# Antibody mutations at the surface of a Runella lipocalin-like protein

A lysine at the end of a proline-rich stretch marks one side of this site on a lipocalin-like domain-containing protein from Runella. Beside it lie strands bearing aromatic and small polar residues. The binder is an antibody Fv, and every structure and binding effect described here is computed, not measured.

Target sequence: MKSSSSIRNALFFVAFTLLFFSCQKEVEPSLADQVAGEYTGTYYTVGTTRISLPATNAAGVVATSKISVTKVGDESANFKVTFTLTDKAGKAADSFQTYDGLILKKTTTGEIEGYQGSTKLVTFINGELGVIAPDPTPSKTVVFYGKKN

Starting Fv: VH: EVQLQESGPSLVKPSQTLSLTCSVTGDKIIMYYYSWIRKFPGNKLEYMGYIDFFGDTDYHPSLKSRISITRDTSKNQYYLQLNSVTTEDTATYYCARNNYNYWGQGTSVTVSS VL: DIVLTQSPATLSVTPGDSVSLSCRASQSISNYLHWYQQKSHESPRLLIKYANQLLSGIPSRFSGSGSGTDFTLSINSVETEDFGMYFCQQTLDDLTTFGGGTKLEIK

In silico complex, binder last:
């Protein structure tokens, strides 16, 4: 007497194991893998004031920004903000804010933060990267924001 | 290796315009911004104002009507103009980077007839 | 404006003495208080940021304490190169202000 349930159970077992093998091939991204990449600057803040990018001042100078994040280890990365001013003639001048080897930590609510010692210099919240340029005067602290390309 | 150096006249007549230059080496003025600070006889320090990395300025309220801070990014230079000076503007003038850990050597300015 | 009052105006000491310099703010400034040294004919030199954070390269005989309105700069065993003016600065407000200074001089 042949059991048809043995054949169906074998098919379910094979299908189930293939699903498990597919899941086992997925590599969980490290904190650094989650933040690494190239970002387009979308705005920056000075204290509580938001300035959308690209921005143009009264002299016709255009400001743009990009942020490069390079993995160093699973929980560490380099951050480089490039802020570019382009004059009316199209001549560009770059300046940089660079943080090397920031230590990445995940908060209890799932955000990623970057630290130099005890100082928070980077936030990563819902795919938005923030890079903090602290000032002794709190209202003059600048944060450069970007989204991954 | 960041260095700041002030330059300009040491003597200015009353009612004239004081013009000073801050020359910066080892730094890019676009990402940082710089302040002008002066020290009066008697050792009183006064913040005068700044120009930020986008070219926007902010000035001490008492100086707003006669101060101008500008820059030339191609020369890594910042400029102070103070109009209609009086003997009360006699001071040593400094430029300093926005985190105040880099100051120029200072330039002494006397306002006298 | 936030007024910073430094005391004493002059402090006369012998090398090797330990001293404390006071800075009092007219309102709470949290820890947004910084200390500078200025020797004769030199520019101000930042020693301490945020009340108690010693800058790199500043001798460990310097320390800062306090928060809110009352702040202290301490020098343990004064050396001859320490004589000069000391200023505090607040940066809580957009309009940064400085104290009137304390002159540290040889007795």
């Amino acid at each position: 007497m042949k059991s048809s349930s043995s054949i169906r159970n074998a098919l379910f077992f094979v299908a189930f194991t293939l699903l498990f093998f597919s899941c086992q091939k997925e590599v969980e991204p490290s904190l650094a893998d989650q933040v690494a990449g190239e970002y387009t600057g979308t705005y920056y803040t000075v204290g509580t004031t938001r300035i959308s990018l690209p921005a143009t001042n009264a002299a016709g100078v255009v400001a743009t920004s990009k942020i490069s994040v390079t993995k160093v280890g699973d929980e560490s990365a380099n951050f480089k903000v490039t802020f570019t001013l382009t004059d009316k003639a199209g001549k560009a001048a770059d300046s940089f804010q660079t943080y090397d080897g920031l230590i990445l930590k995940k908060t209890t609510t799932g955000e990623i933060e970057g630290y130099q010692g005890s100082t928070k210099l980077v936030t990563f919240i819902n795919g938005e990267l923030g890079v903090i340029a602290p000032d002794p005067t709190p209202s003059k602290t600048v944060v450069f924001y970007g989204k991954k390309n | 290796e960041v260095q700041l150096q002030e330059s300009g006249p040491s003597l200015v007549k009353p009612s004239q315009t004081l013009s000073l230059t801050c020359s910066v080496t080892g730094d890019k003025i676009i990402m940082y911004y710089y302040s002008w600070i002066r020290k009066f006889p008697g050792n009183k320090l006064e913040y005068m104002g700044y120009i930020d990395f986008f070219g926007d300025t902010d000035y001490h309220p008492s100086l707003k009507s006669r101060i101008s801070i500008t820059r030339d990014t191609s020369k890594n230079q910042y400029y102070l103009q103070l109009n209609s000076v009086t003997t009360e503007d006699t001071a040593t003038y400094y430029c300093a980077r926005n985190n105040y850990n880099y100051w120029g050597q200072g330039t002494s300015v006397t306002v006298s007839s | 404006d936030i007024v910073l009052t430094q005391s004493p105006a002059t402090l006369s000491v012998t090398p090797g003495d330990s001293v404390s310099l006071s800075c009092r703010a007219s309102q709470s400034i949290s820890n947004y208080l910084h200390w500078y040294q200025q020797k004769s004919h030199e520019s101000p030199r930042l020693l301490i940021k945020y009340a108690n954070q010693l800058l790199s390269g500043i001798p460990s005989r310097f320390s800062g304490s306090g928060s809110g309105t009352d702040f202290t700069l301490s020098i343990n065993s004064v050396e001859t190169e320490d004589f000069g003016m000391y200023f505090c600065q607040q940066t809580l407000d957009d309009l940064t202000t400085f104290g009137g200074g304390t002159k540290l001089e040889i007795k």

HC and LC mark heavy- and light-chain residues, numbered sequentially along each chain; residues without a prefix belong to the target. Initially, HC CDR-H1 and CDR-H2 cover the strands, while CDR-H3 and the LC meet the stretch from D135 to K140. Each variant is compared with its parent, the best design so far.

## 1. HC N98F and LC T91S

With HC N98F and LC T91S, the binder is predicted to be far looser than the parent, which is kept. In the parent, HC N98 hydrogen-bonds to D135, and LC T91 rests on P136 and bonds to its backbone. Phenylalanine cannot donate a side-chain hydrogen bond, and serine lacks threonine's methyl group. Either could matter, but the variant yields no reliable pose to examine.

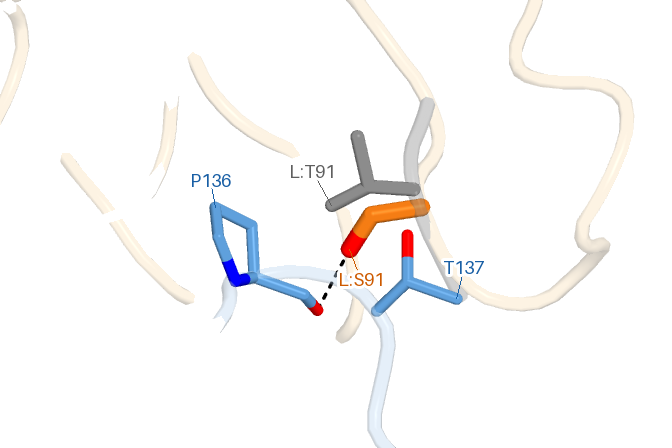
LC T91S near P136 and T137, with the old side chain gray, the new one orange and target residues blue. Dashes in these pictures mark polar contacts in a single prediction; the text follows the consensus of the predictions, so the two can differ.

## 2. HC Y50K and LC Y32F

Predicted binding after HC Y50K and LC Y32F is about the same, so the parent stays. Like the tyrosine, HC K50 lies against K140. It adds a salt bridge to D135 but brings two positive charges together, and these effects may cancel. LC F32 still covers P138, suggesting that this contact needs no hydroxyl.

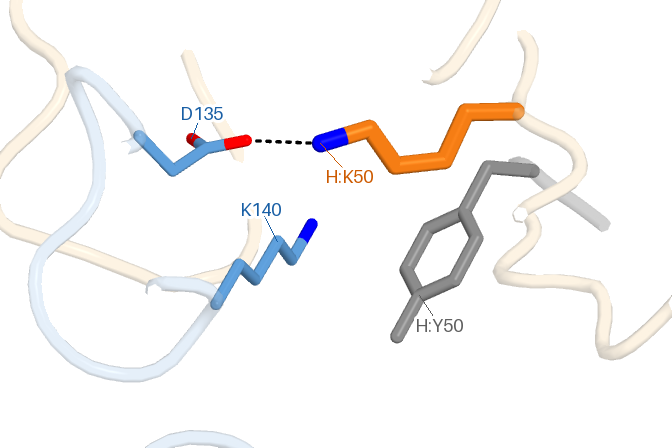
HC Y50K with D135 and K140.

## 3. HC Y33S and LC D93Y

With HC Y33S and LC D93Y, the modelled hold on the target is essentially unchanged, and neither is retained. Serine gives up both the bond to D135 and the packing on K140 made by HC Y33. A new hydrogen bond from framework residue HC Y47 to K140 may compensate. LC position 93 only grazes T137 in either form.

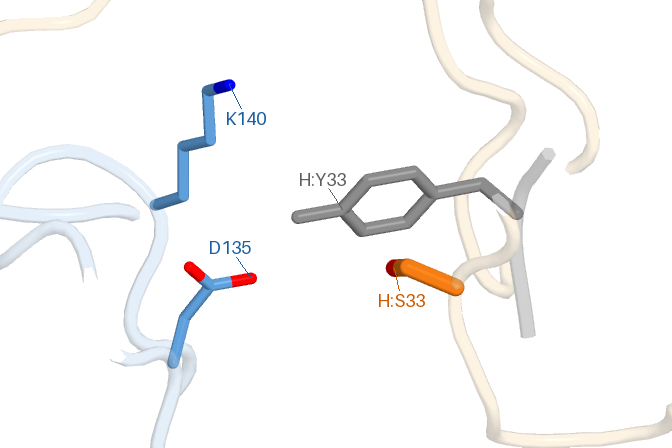
HC Y33S with D135 and K140.

## 4. HC M31N and HC N99D

The variant carrying HC M31N and HC N99D is predicted to bind more tightly and becomes the parent. In CDR-H1, methionine's packing across S95, F96, Q97 and F144 gives way to asparagine's hydrogen bonds with S95 and the F96 backbone. A small amide plausibly suits these polar strand groups. The HC I30 backbone also bonds to S95, and HC Y47 to K140. HC D99 largely withdraws from P136, though its share of the gain is unresolved.

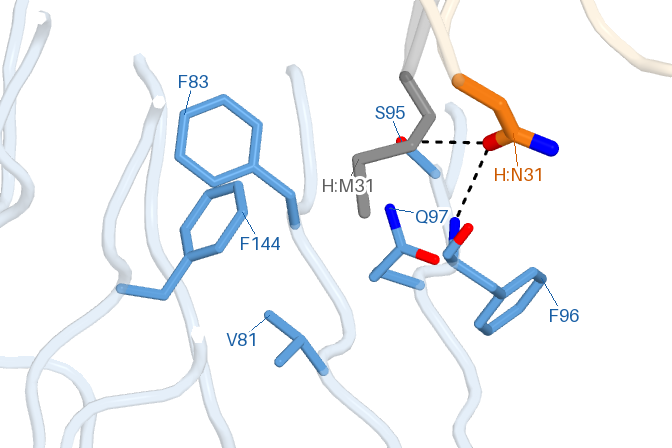
HC M31N with surrounding target residues, including S95, F96, Q97 and F144.

## 5. HC K28I and LC Y32S

Binding after HC K28I and LC Y32S is computed to be much weaker, and both are discarded. HC I28 gains packing on F96, where lysine only brushed D94. However, HC I30 shifts away from L85 and A93 and loses its backbone bond to S95. LC S32 also leaves P138, removing a favorable pairing of aromatic ring and proline. Either disturbance could explain the loss.

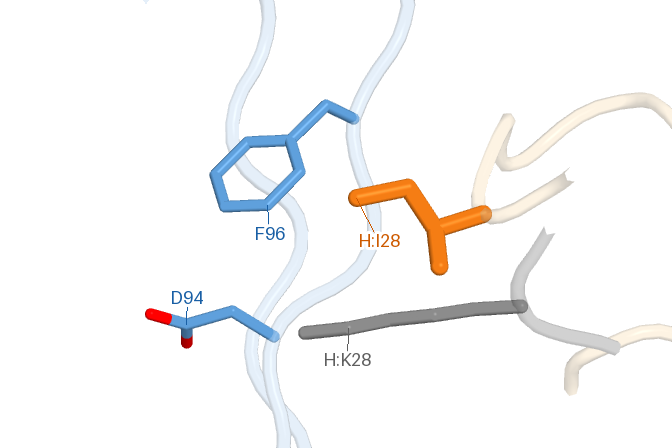
HC K28I with D94 and F96.

## 6. HC Y32R and HC F54M

With HC Y32R and HC F54M, the predicted hold tightens, and both pass into the new parent. HC M54 keeps the backbone bond to N57 and the packing on N57 and A63, while trading A55, T56, V61 and L85 for F83. Its flexibility may let CDR-H2 settle, since HC D56 now bonds to N57 too. HC R32 just reaches Q97, whereas tyrosine had no stable partner.

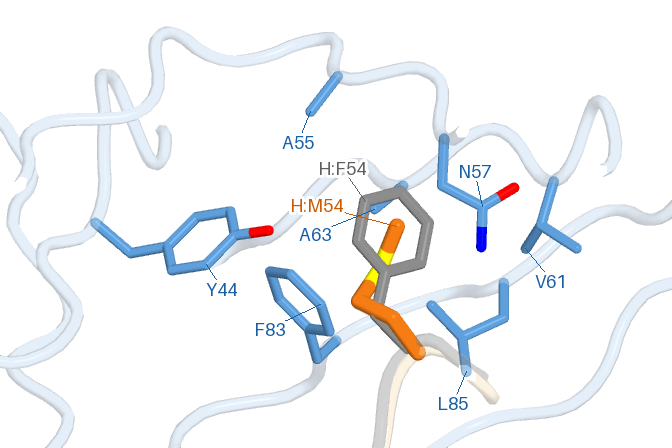
HC F54M with surrounding target residues, including N57, A63, F83 and L85.

## 7. HC F53L and HC N98H

HC F53L with HC N98H gives a binder predicted to be far looser, leaving the parent in place. Leucine keeps F83, V142 and F144 but loses Y44. HC H98 preserves the bond to D135 and adds packing on K140, while HC Y47 loses its bond to that lysine. The bulkier histidine may crowd this polar junction, but the pair alone cannot establish that.

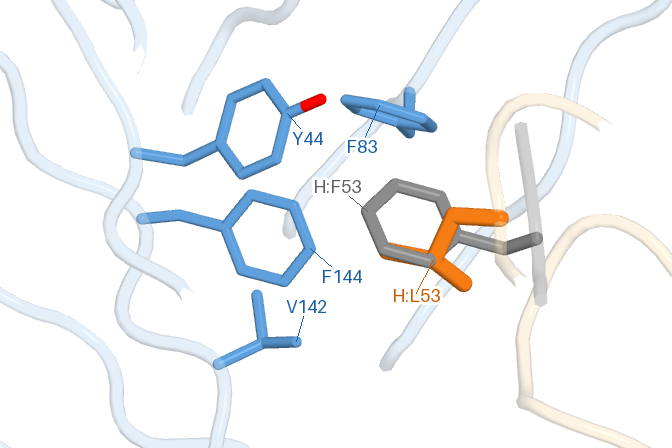
HC F53L with Y44, F83, V142 and F144.

## 8. HC K28E and HC Y50L

Predicted binding after HC K28E and HC Y50L is much weaker, and the pair is dropped. Glutamate loses the lysine's slight contacts with D94 and F96, perhaps through repulsion by D94, and HC I30 loses its backbone bond to S95. HC L50 still packs on K140, but the bond from HC Y47 disappears. Both sides of the interface are therefore disturbed.

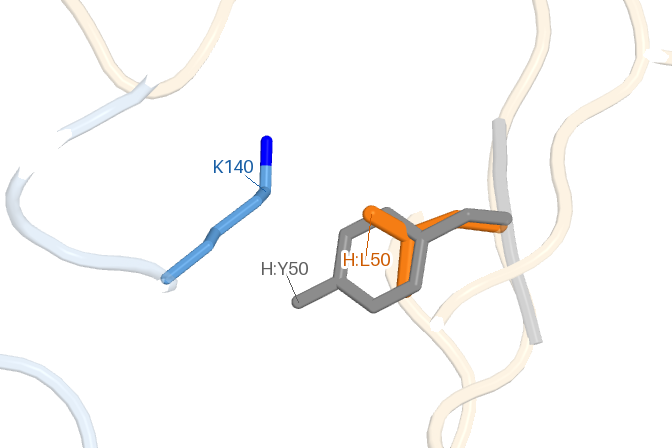
HC Y50L with K140.

## 9. HC Y33F and HC Y100F

With HC Y33F and HC Y100F, the modelled hold loosens, so the parent stands. Each mutation removes a hydroxyl. HC F33 packs on K140 and V142 just as tyrosine does, and HC F100 loses only a glancing contact with P136. These contacts do not explain the decline.

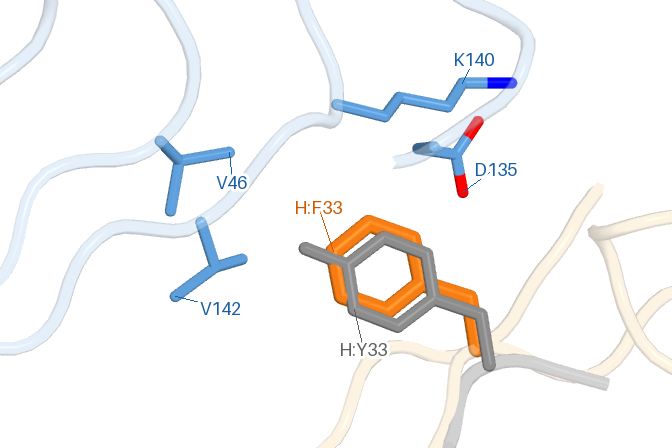
HC Y33F with V46, D135, K140 and V142.

## 10. HC F53L and HC Y100F

Together, HC F53L and HC Y100F are predicted to bind more tightly, making this variant the parent. Leucine retains only F83 of the phenylalanine's four partners, and HC F100 stays at the fringe of P136. The gains appear elsewhere: HC Y33 bonds to the K140 backbone, HC M54 reaches V61, and HC D99 packs on P136. A smaller residue at HC 53 may allow better seating. Because both mutations also occur in weaker variants, their earlier partners, HC N98H and HC Y33F, become the likelier causes of those losses.

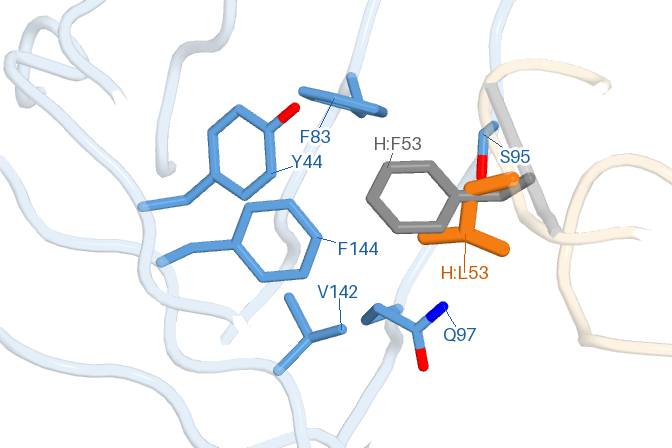
HC F53L with surrounding target residues, including Y44, F83, V142 and F144.

## 11. HC N101E and LC Q53T

Computed binding after HC N101E and LC Q53T is about the same, and the parent is kept. Neither position contacts the target consistently before or after, which probably explains why even an added charge makes little difference.

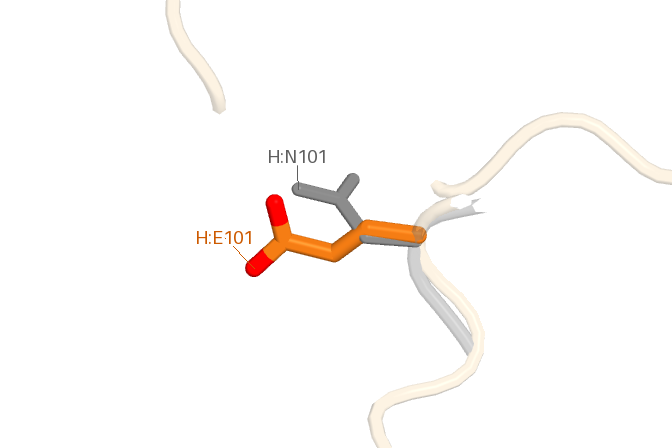
HC N101E, with no target residue near enough to draw.

## 12. HC I30P and HC Y33F

With HC I30P and HC Y33F, the predicted hold loosens sharply, and both are rejected. Isoleucine packs on L85, A93, D94 and S95, and its backbone bonds to S95. Proline, a rigid residue without a backbone NH, merely skims F96 and Q97. CDR-H1 shifts, making new contacts but losing its bonds to D94 and Q97. HC F33 packs on V46 and K140 but loses the bond to the K140 backbone.

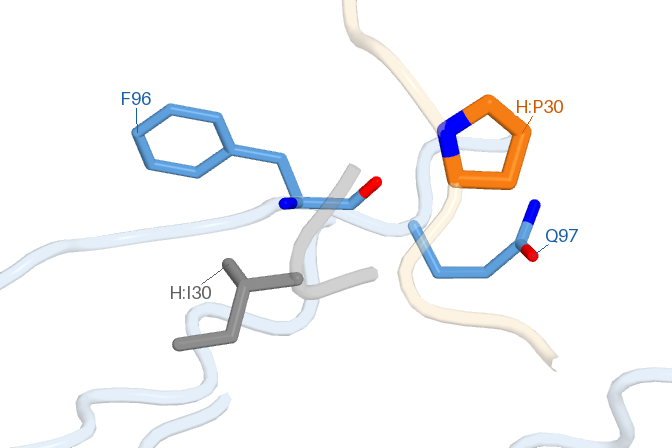
HC I30P with F96 and Q97, the old binder overlaid on the new pose.

## 13. HC D99N and LC Y50A

The binder with HC D99N and LC Y50A is expected to be far looser than the parent, which remains. The restored HC N99 still packs on P136, and LC A50 loses only light contacts with D135 and P136. These local changes poorly explain so large a drop. Farther away, the HC I30 and HC N31 backbones lose their bonds to S95 and Q97, suggesting a shift of the whole Fv.

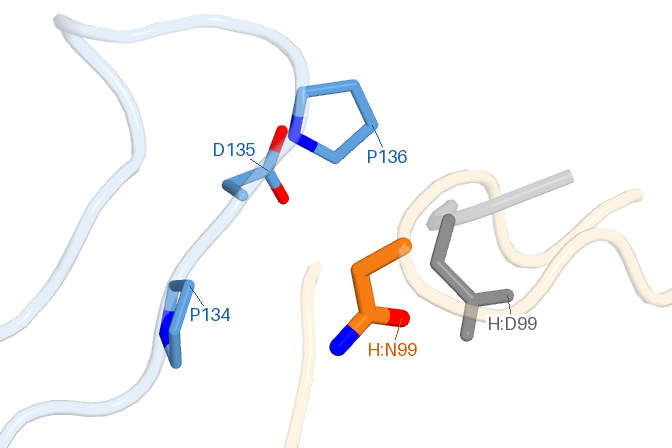
HC D99N with P134, D135 and P136.

## 14. HC I30P and HC D99S

Binding after HC I30P and HC D99S is predicted to be much weaker, and neither is carried forward. Proline keeps only L85 and forfeits the bond to S95, while serine has little contact with P136. Bonds to D94, Q97 and the K140 backbone also vanish. This second loss with HC P30 suggests that isoleucine helps position CDR-H1.

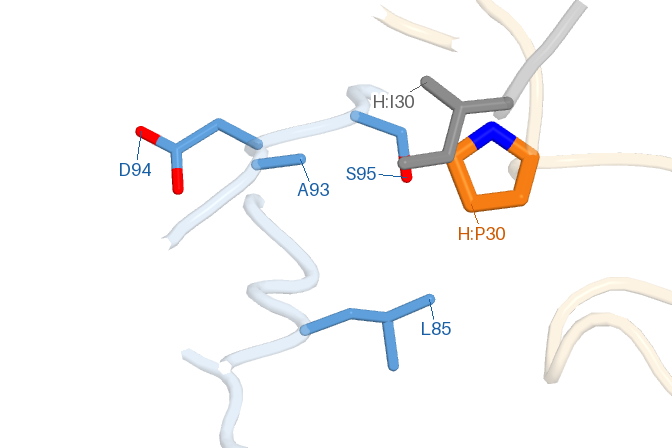
HC I30P with L85, A93, D94 and S95.

## 15. HC N31E and HC R32L

With HC N31E and HC R32L, the computed hold loosens greatly, so the parent is retained. In the parent, HC N31 bonds to the F96 backbone, and both residues bond to Q97. Glutamate keeps just a faint contact with S95, while leucine moves onto V142 and F144. HC I30 leaves L85 and A93. New hydrophobic packing apparently cannot replace the polar network along this strand.

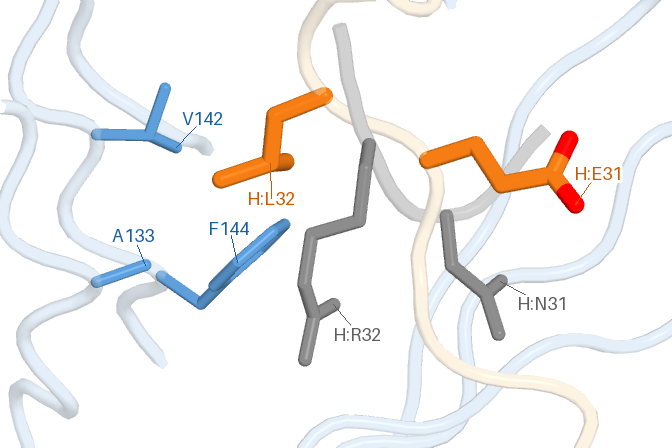
HC R32L and HC N31E with A133, V142 and F144, the old binder overlaid on the new pose.

## 16. HC I30K and HC Y50Q

HC I30K with HC Y50Q is predicted to bind far more loosely, and the parent stays. Lysine abandons the isoleucine's contacts and only brushes F96, plausibly because a charged side chain suits L85 and A93 poorly. The CDR-H1 bonds to D94 and Q97 are lost again, and HC Q50 scarcely reaches K140.

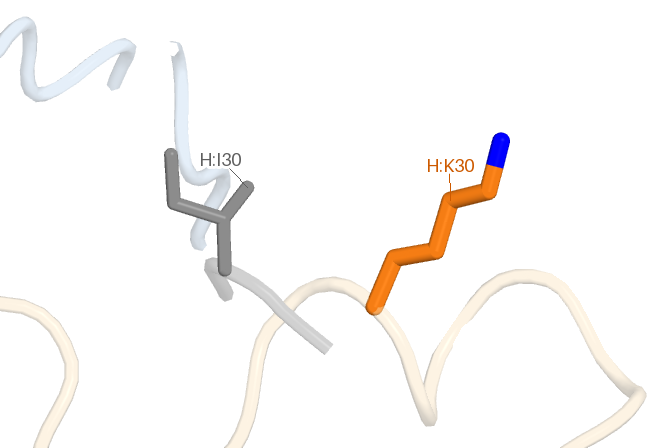
HC I30K, the old binder overlaid on the new pose, with no target residue near enough to draw.

## What the target favors

The best design is variant 10, which combines HC M31N, Y32R, F53L, F54M, N99D and Y100F with the original LC. It has a confidently modelled interface and is predicted to bind far better than the starting Fv.

Final Fv: VH: EVQLQESGPSLVKPSQTLSLTCSVTGDKIINRYYSWIRKFPGNKLEYMGYIDLMGDTDYHPSLKSRISITRDTSKNQYYLQLNSVTTEDTATYYCARNDFNYWGQGTSVTVSS VL: DIVLTQSPATLSVTPGDSVSLSCRASQSISNYLHWYQQKSHESPRLLIKYANQLLSGIPSRFSGSGSGTDFTLSINSVETEDFGMYFCQQTLDDLTTFGGGTKLEIK

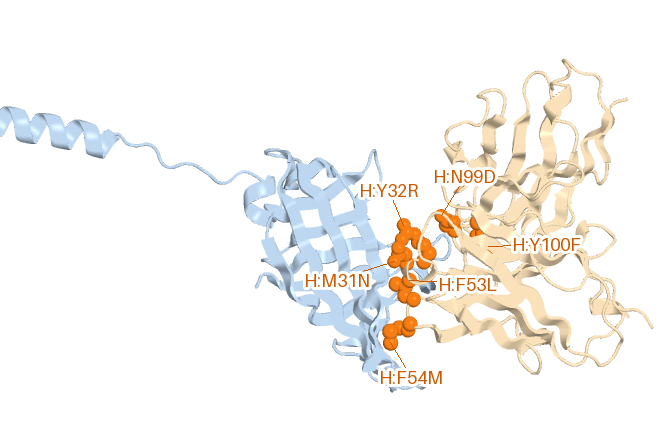
The whole final complex, with the target pale blue, the binder pale orange and side chains that differ from the start as orange spheres.

Since all mutations come in pairs, individual preferences remain inferences. Along the strand from A93 to Q97, the predictions favor a branched hydrophobic residue at HC 30, surrounded by hydrogen-bonding side chains: HC K28, N31 and R32. Near F83, they favor aliphatic HC L53 and M54, with HC D56 bonding to N57.

Along the proline-rich stretch, they favor small, polar HC N98 at D135, HC D99 and LC T91 at P136, and an aromatic ring at LC 32 over P138. LC D94 bonds to S139, and HC Y33, Y47 and Y50 surround K140, although variants with HC S33 or HC K50 are tolerated.

The predictions argue most consistently against proline or lysine at HC 30, bulky rings at HC 98, phenylalanine at HC 33, and any new packing that displaces CDR-H1 from its hydrogen bonds with the strand.